The target is an LLM class flavin-dependent oxidoreductase from Actinomycetes.

Target sequence: MTMPVMEPDLDATVLETWARTIDEGPFSSLCWGERIAFDNPDSLTLLGALAAWTERVRLLTTVIVPQLHDPVLLAKGLATGDLLSGGRLSVGIGVGGRQEDYHAVGADPATQTMRGMAERVAVMKRVWAGEKLTESVLPVGPAPVQPGGPPLFVGSIGPKTIRSAAAWADGLHRRRP

Starting binder: HESMEERVEEMIEYIEKKIKESNLPPRIGKWFFKLFAKIIKPLAKKPISADRLLRILEKLVDILVESVDHNDFEDDEDD

Structure prediction before any mutation:
């Protein structure tokens, strides 16, 4: 089920009620997308709220654009959301189609490629594994609660796509999407 | 000039119509109506026009219907 994050006239009470009511229902997941140059909540801050508001549903980004973020800070934020949700996080990623977002954060438009995304994901996975990025720096935590980090999926994904494509879906959620 | 009760009644009627028109499974339509019943009063209190409230409701219904088309529940889930 999609969070109504692209409607700016909704307040925190409506967003919370939406999340809690869907969590009580027969639905398997909540999802939301990322825009930077728009009047919508920040994706990582919202992840923290959704983790606290819900107890059962999977939390799914559809999608976060790694190139719009510092990859170390993004890895830290996603691992924190994984921790706060008790391992309910799945992360849809993509290159994004919005050059306005790249310009707004000063990201390099030349990285709007699968290669630019893959390079950032590689850094994120090193962070999640507890790797020191330099000898003079402690590892960046927290460690994610899901082994190897929250599952990553490329492109626009829905709960049905996760169900059909992922072996972990059979282990975690075979009875429901 | 429209009373709060009149705004709420118009919003309820609109939601009932749109849920019926969506041809959702009855259990899913019941959950959607439950969700809207909880948010109608907060929305009706906002200092915006009736036309804008109905457009917001239309967008919210479209979001929910689109989510069901992506099948957010398993085939073997009991009704």
């Amino acid at each position: 089920m999609t969070m109504p994050v692209m409607e700016p006239d909704l307040d925190a009470t409506v967003l919370e009620t939406w999340a809690r009511t869907i969590d009580e229902g027969p639905f398997s997941s909540l999802c939301w997308g990322e825009r930077i140059a728009f009047d919508n909540p920040d994706s990582l801050t919202l992840l923290g709220a959704l983790a606290a508001w819900t107890e059962r549903v999977r939390l799914l980004t559809t999608v976060i654009v790694p190139q719009l973020h510092d990859p170390v800070l993004l890895a830290k934020g996603l691992a924190t959301g994984d921790l706060l949700s008790g391992g309910r996080l799945s992360v849809g990623i993509g290159v994004g189609g919005r050059q306005e977002d790249y310009h707004a954060v000063g990201a390099d438009p030349a990285t709007q490629t699968m290669r630019g995304m893959a390079e950032r994901v590689a850094v994120m996975k090193r962070v999640w594994a507890g790797e020191k990025l330099t000898e003079s720096v402690l590892p960046v935590g927290p460690a994610p609660v899901q082994p190897g980090g929250p599952p990553l999926f490329v492109g626009s994904i829905g709960p049905k796509t996760i169900r059909s494509a992922a072996a972990w879906a059979d282990g975690l959620h075979r009875r429901r999407p | 000039h429209e009373s709060m009760e009149e705004r709420v009644e118009e919003m309820i009627e609109y939601i009932e119509k749109k849920i019926k028109e969506s041809n959702l499974p009855p259990r899913i339509g019941k959950w959607f109506f439950k969700l809207f019943a909880k948010i109608i009063k907060p929305l009706a209190k906002k200092p915006i026009s009736a036309d804008r409230l109905l457009r917001i409701l239309e967008k919210l219904v479209d979001i929910l219907v689109e989510s069901v088309d992506h099948n957010d529940f398993e085939d073997d889930e009991d009704d």

All structures and outcomes here are computed predictions; none has been measured.

## Variant 1

What does S67A/D76S do, mutating the binder's helix 3 and tail?

Result: It scores below the starting binder, which remains the working design. Alanine still touches target M1 but lacks the hydroxyl with which S67 hydrogen-bonds to target T2. Position 76 has no stable contact either way, so those lost bonds are the likelier cause.

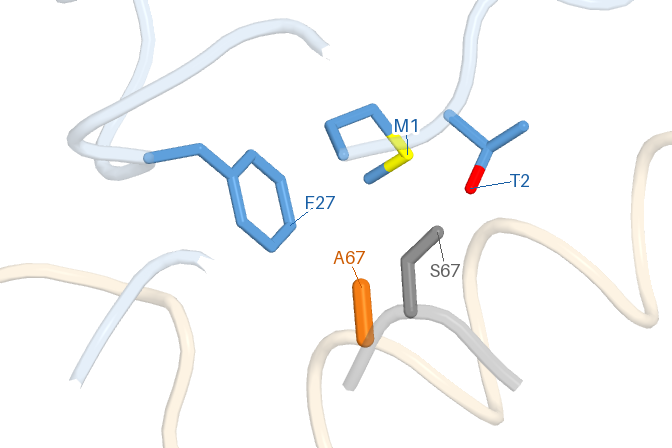
S67A near target M1, T2 and F27, with the old side chain gray, the new one orange and target residues blue. Each close-up shows one of several predicted models, with close polar atoms joined by dashes; only those that persist from model to model count as bonds in the text.

## Variant 2

How does helix 3 respond to R52H/L60V?

Result: Predicted affinity decreases sharply. The salt bridge from R52 to target D9 becomes a hydrogen bond, and the shorter V60 keeps target W18 but loses P4. The binder shifts, and either mutation could be responsible.

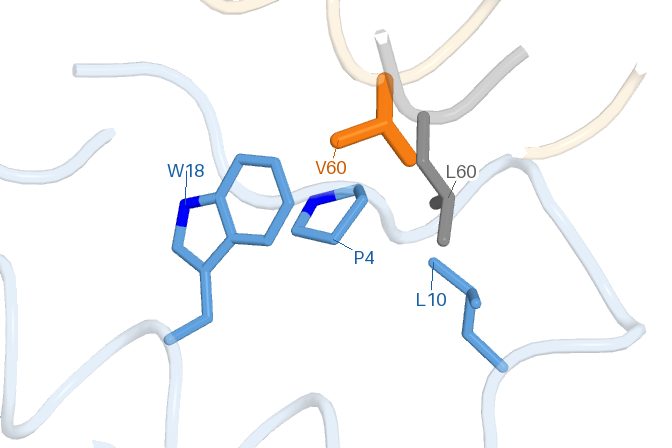
L60V with target P4, L10 and W18.

## Variant 3

What about I63M/E74W, in helix 3 and the tail?

Result: The pair is predicted to be neutral and is not kept. Flexible M63 adds target M3 and W18 to its contacts with T2 and P4, while W74 finds no lasting partner. The binder moves and its D72 loses hydrogen bonds to target S28, perhaps offsetting the gain.

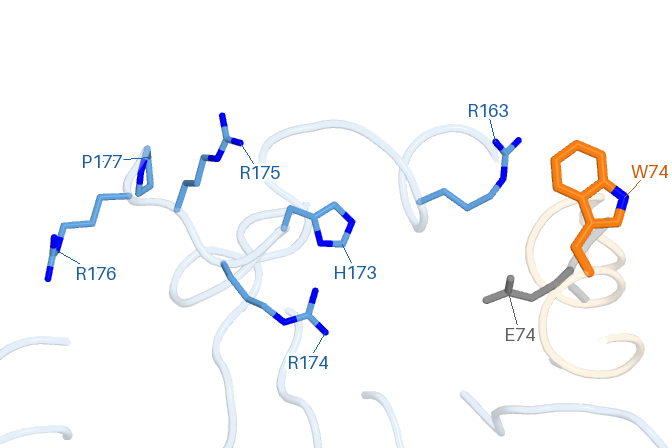
E74W with target R163 and H173 through P177.

## Variant 4

Suppose one leucine shrinks in helix 2 and another grows in helix 3: L35A/L64F?

Result: The variant underperforms in silico. L35 lies against target W18 and T21, whereas alanine only grazes T21. F64 trades target W18 for F27, and binder F32 loses target M1 and F27 as the pose shifts. The extra bulk apparently cannot make up for the disturbed packing.

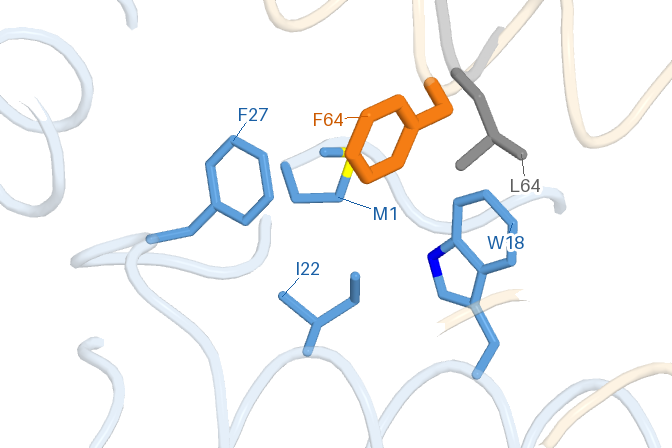
L64F with target M1, W18, I22 and F27.

## Variant 5

What happens when E74N/D76S removes two negative charges from the tail?

Result: It scores level with the working design, which stays. Neither position holds the target steadily, before or after. D76S appears tolerated here, which points further toward S67A in variant 1.

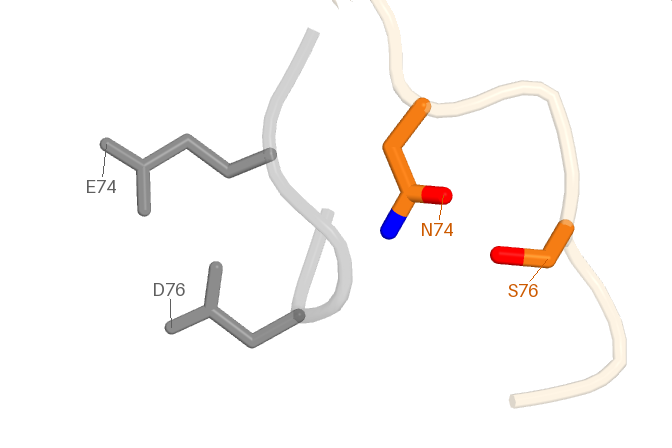
E74N/D76S, with the old binder laid onto the new pose and no target residue close enough to draw.

## Variant 6

How does K59F/N71Q fare, changing helix 3 and the tail?

Result: Predicted affinity is essentially unchanged, and neither mutation is kept. F59 gives up lysine's salt bridge with target E7 and rests against P4, M6 and E7, while Q71 just brushes target M1. Aromatic packing may roughly repay the lost charge pair.

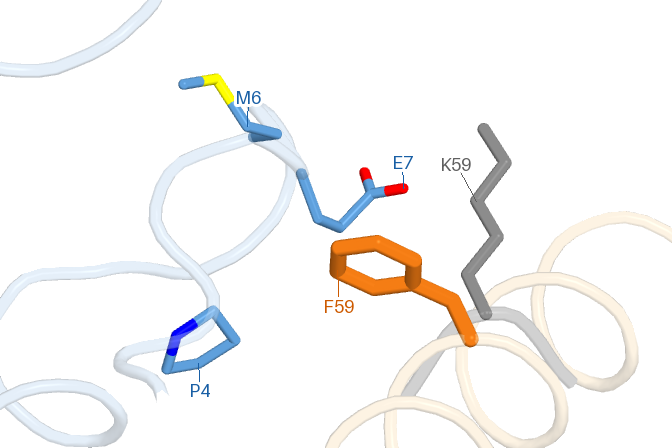
K59F with target P4, M6 and E7.

## Variant 7

What if glutamine enters both helix 3 and the tail, in L64Q/D72Q?

Result: This is predicted to be strongly deleterious. The variant cannot be placed reliably on the target, so only the old contacts can guide us. L64 sits against target M1 and W18, a greasy setting ill suited to an amide, and D72 hydrogen-bonds to target M1, S28 and S29. Either mutation could matter.

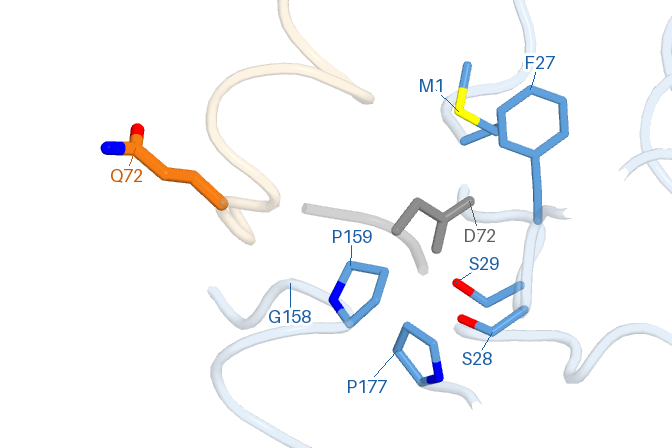
D72Q laid onto the earlier design's pose, near target M1, F27, S28 and S29.

## Variant 8

And I28L/L35Q, both in helix 2?

Result: The variant scores far below the working design. Its position on the target is again uncertain. I28L is a conservative change beside target F27, so suspicion falls more on L35Q, which puts a polar group where leucine covers target W18.

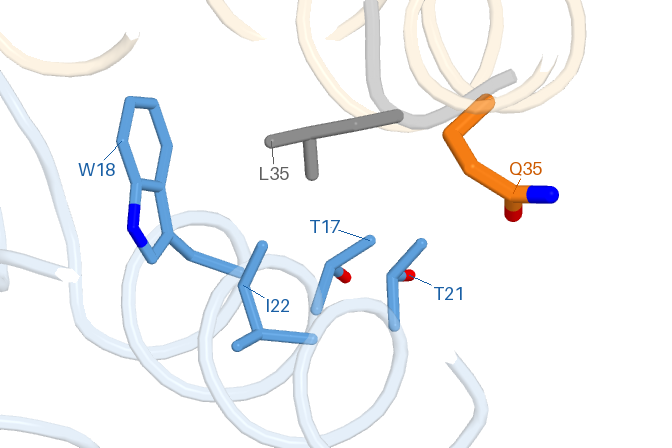
L35Q laid onto the earlier design's pose, near target T17, W18, T21 and I22.

## Variant 9

What follows from I39V/N71G, trimming helix 2 and the tail?

Result: Predicted affinity decreases. V39 still meets target V14 and T17, and position 71 stays free, so the direct contacts explain little. Elsewhere, binder K38 loses its hydrogen bond to target T21 and S67 its bond to the target T2 backbone, suggesting a subtle resettling.

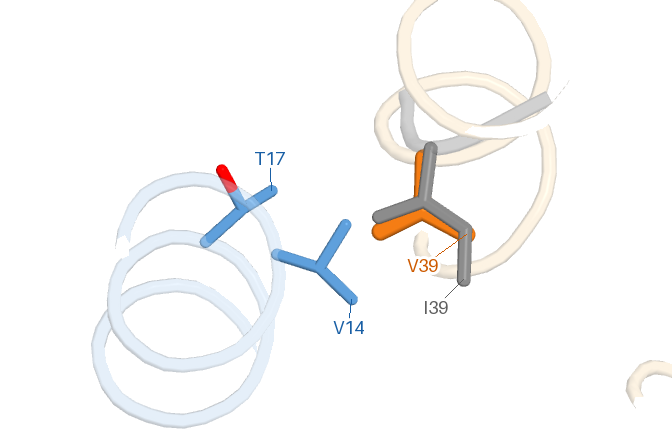
I39V with target V14 and T17.

## Variant 10

What does I28R/E74V bring to helix 2 and the tail?

Result: It is predicted to be deleterious. Arginine abandons isoleucine's contact with target F27, although V74 now reaches F27 and S28. Binder K38 again loses its bond to target T21. Position 74 tolerates other substitutions, so the charge at 28 is the likelier culprit.

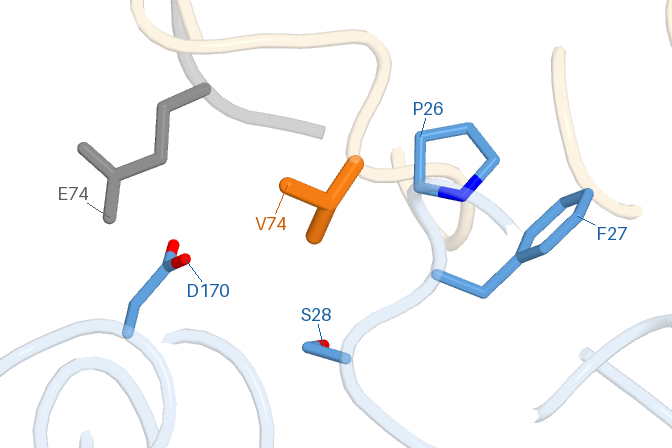
E74V near target P26, F27 and S28, with the old binder laid onto the new pose.

## Variant 11

How does I39A/K46M do, in helix 2 and the following loop?

Result: It underperforms badly in silico. A39 loses target V14 and scarcely reaches T17. M46 touches target L10 but cannot make lysine's hydrogen bond to the target D9 backbone. Both hydrophobic cover and a polar anchor go, and their costs cannot be separated.

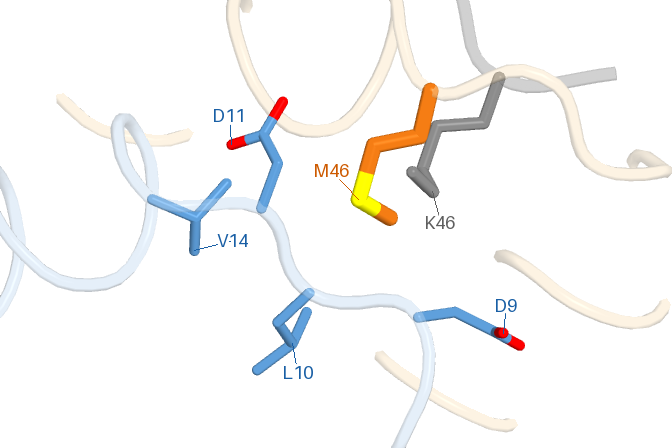
K46M with target D9, L10, D11 and V14.

## Variant 12

What about L35A/K59V, with smaller side chains in helices 2 and 3?

Result: Predicted affinity decreases greatly. A35 keeps target T21 but loses W18, and the binder shifts. V59 forfeits the salt bridge to target E7 and, unlike phenylalanine, seems too short to offer much packing in exchange.

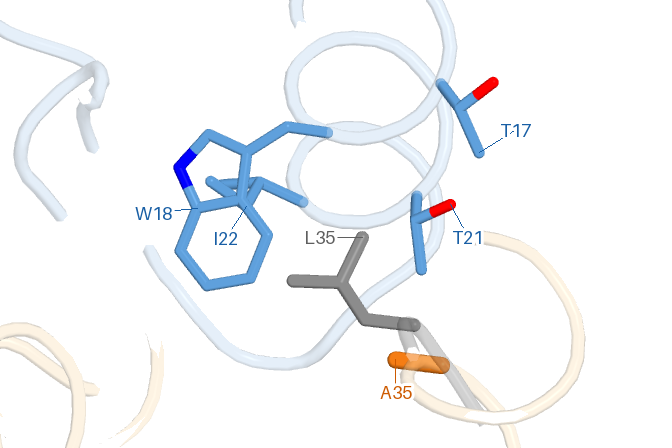
L35A with target T17, W18, T21 and I22.

## Variant 13

How do the same two helices respond to P42L/K59Y?

Result: The variant outperforms the working design in silico and replaces it. P42 hardly reaches target V14, whereas leucine covers T13, V14 and T17 and, unlike proline, suits a helix. Y59 gives up the salt bridge but lies against target P4, M6, E7 and L10 and hydrogen-bonds to the backbone of V5 and M6. Its hydroxyl offers something phenylalanine lacks, though neither mutation can claim the gain alone.

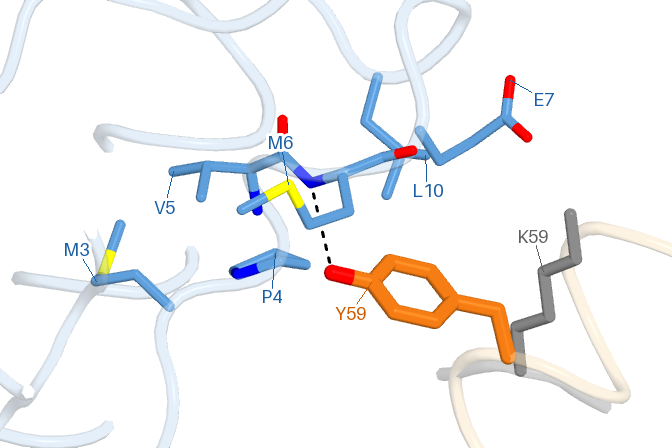
K59Y with target M3 through E7 and L10.

## Variant 14

On this background, what does L35A/R52Q do to helices 2 and 3?

Result: It scores far below the new working design. A35 loses target W18 and I22, and binder L42 lets go of target T13 and V14. Q52, like histidine earlier, reduces the salt bridge with target D9 to a hydrogen bond. Every variant carrying L35A falls behind, which suggests that leucine's bulk matters.

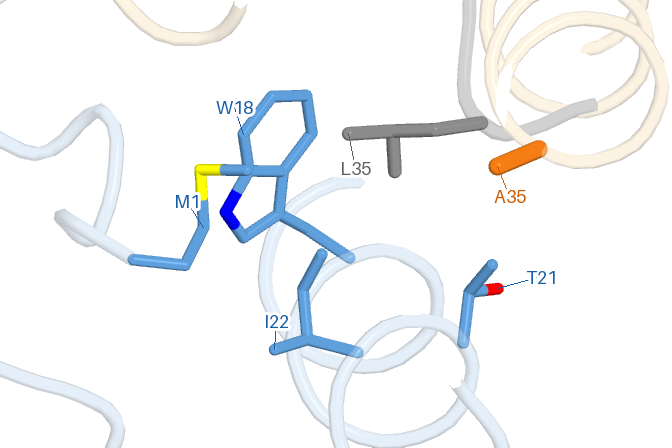
L35A with target M1, W18, T21 and I22.

## Variant 15

What if helix 2 takes I39L/L42F?

Result: Predicted affinity goes down. L39 keeps isoleucine's contacts with target V14, T17 and W18, but F42 retains only T13, and the binder shifts. The rigid ring probably fits this stretch of target helix less well than leucine.

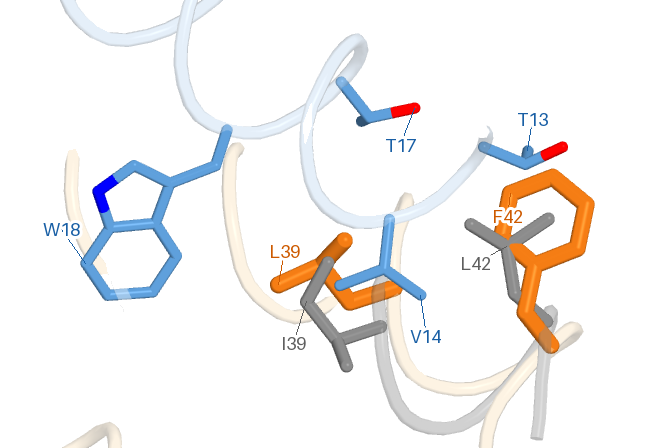
I39L/L42F with target T13, V14, T17 and W18.

## Variant 16

How does the tail respond to N71K/E74D?

Result: The pair is predicted to be beneficial and is carried into the working design. Position 71 still has no regular partner. D74 keeps a backbone hydrogen bond to target P26 that E74 already makes on this background. The contacts do not explain the gain.

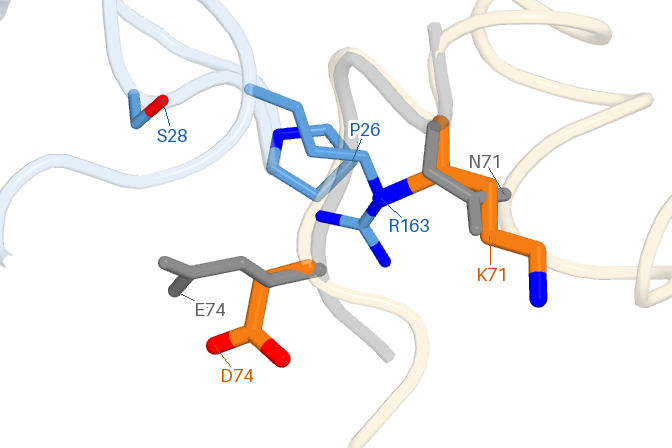
N71K/E74D with target P26, S28 and R163.

## Variant 17

What comes of K38A/L43F in helix 2?

Result: The variant is predicted to be highly deleterious. Alanine loses lysine's hydrogen bond to target T21 and most of its contact with T17. F43 adds target V14 to L10, but the pose shifts and binder I39 loses V14. A missing anchor, crowding by the ring, or both may be to blame.

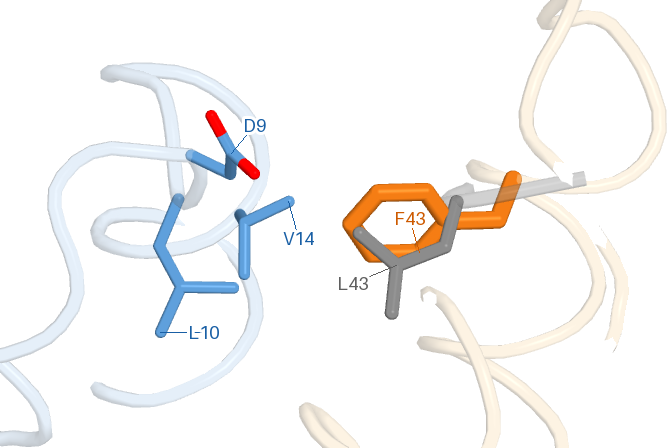
L43F with target D9, L10 and V14.

## What the target wants

The best design carries P42L/K59Y/N71K/E74D. It scores far above the starting binder, and its interface is predicted with confidence.

Final binder: HESMEERVEEMIEYIEKKIKESNLPPRIGKWFFKLFAKIIKLLAKKPISADRLLRILEYLVDILVESVDHKDFDDDEDD

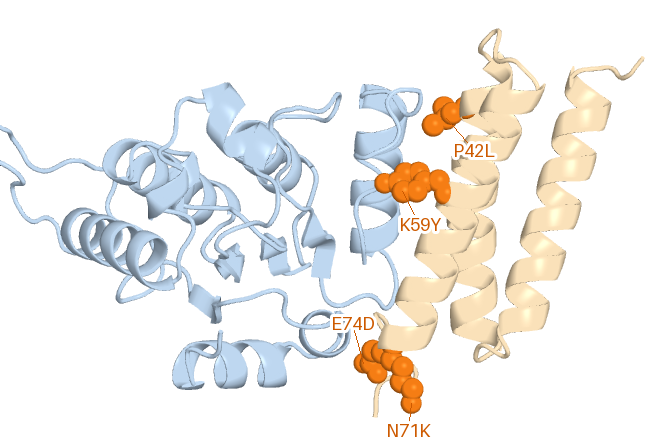
The final complex, with the target pale blue, the binder pale orange and side chains that differ from the start as orange spheres.

The predictions favor a hydrophobic face built around target W18, which binder L35, F36, I39, L60 and I63 surround. Leucine at 42 extends that face over target T13, V14 and T17, while binder I28, W31, F32 and F73 cover the region of target P26 and F27. At 59 they favor tyrosine, which combines ring packing with hydrogen bonds to the target's backbone.

Around this face, the preferred design has positive side chains: binder K46, R52 and R55 pair with the acidic patch of target E7, D9 and D11, and K38 hydrogen-bonds to target T21. The tail is more permissive, and K71 with D74 is favored for reasons that remain unclear.

Because the mutations come in pairs, the warnings are inferences. The predictions argue against shrinking binder positions 35, 38, 39 or 60, putting polar side chains at 28, 35 or 64, and adding aromatic bulk at 42, 43 or 64. They also discourage removing the charge of R52 or the hydrogen-bonding groups of K46 and S67.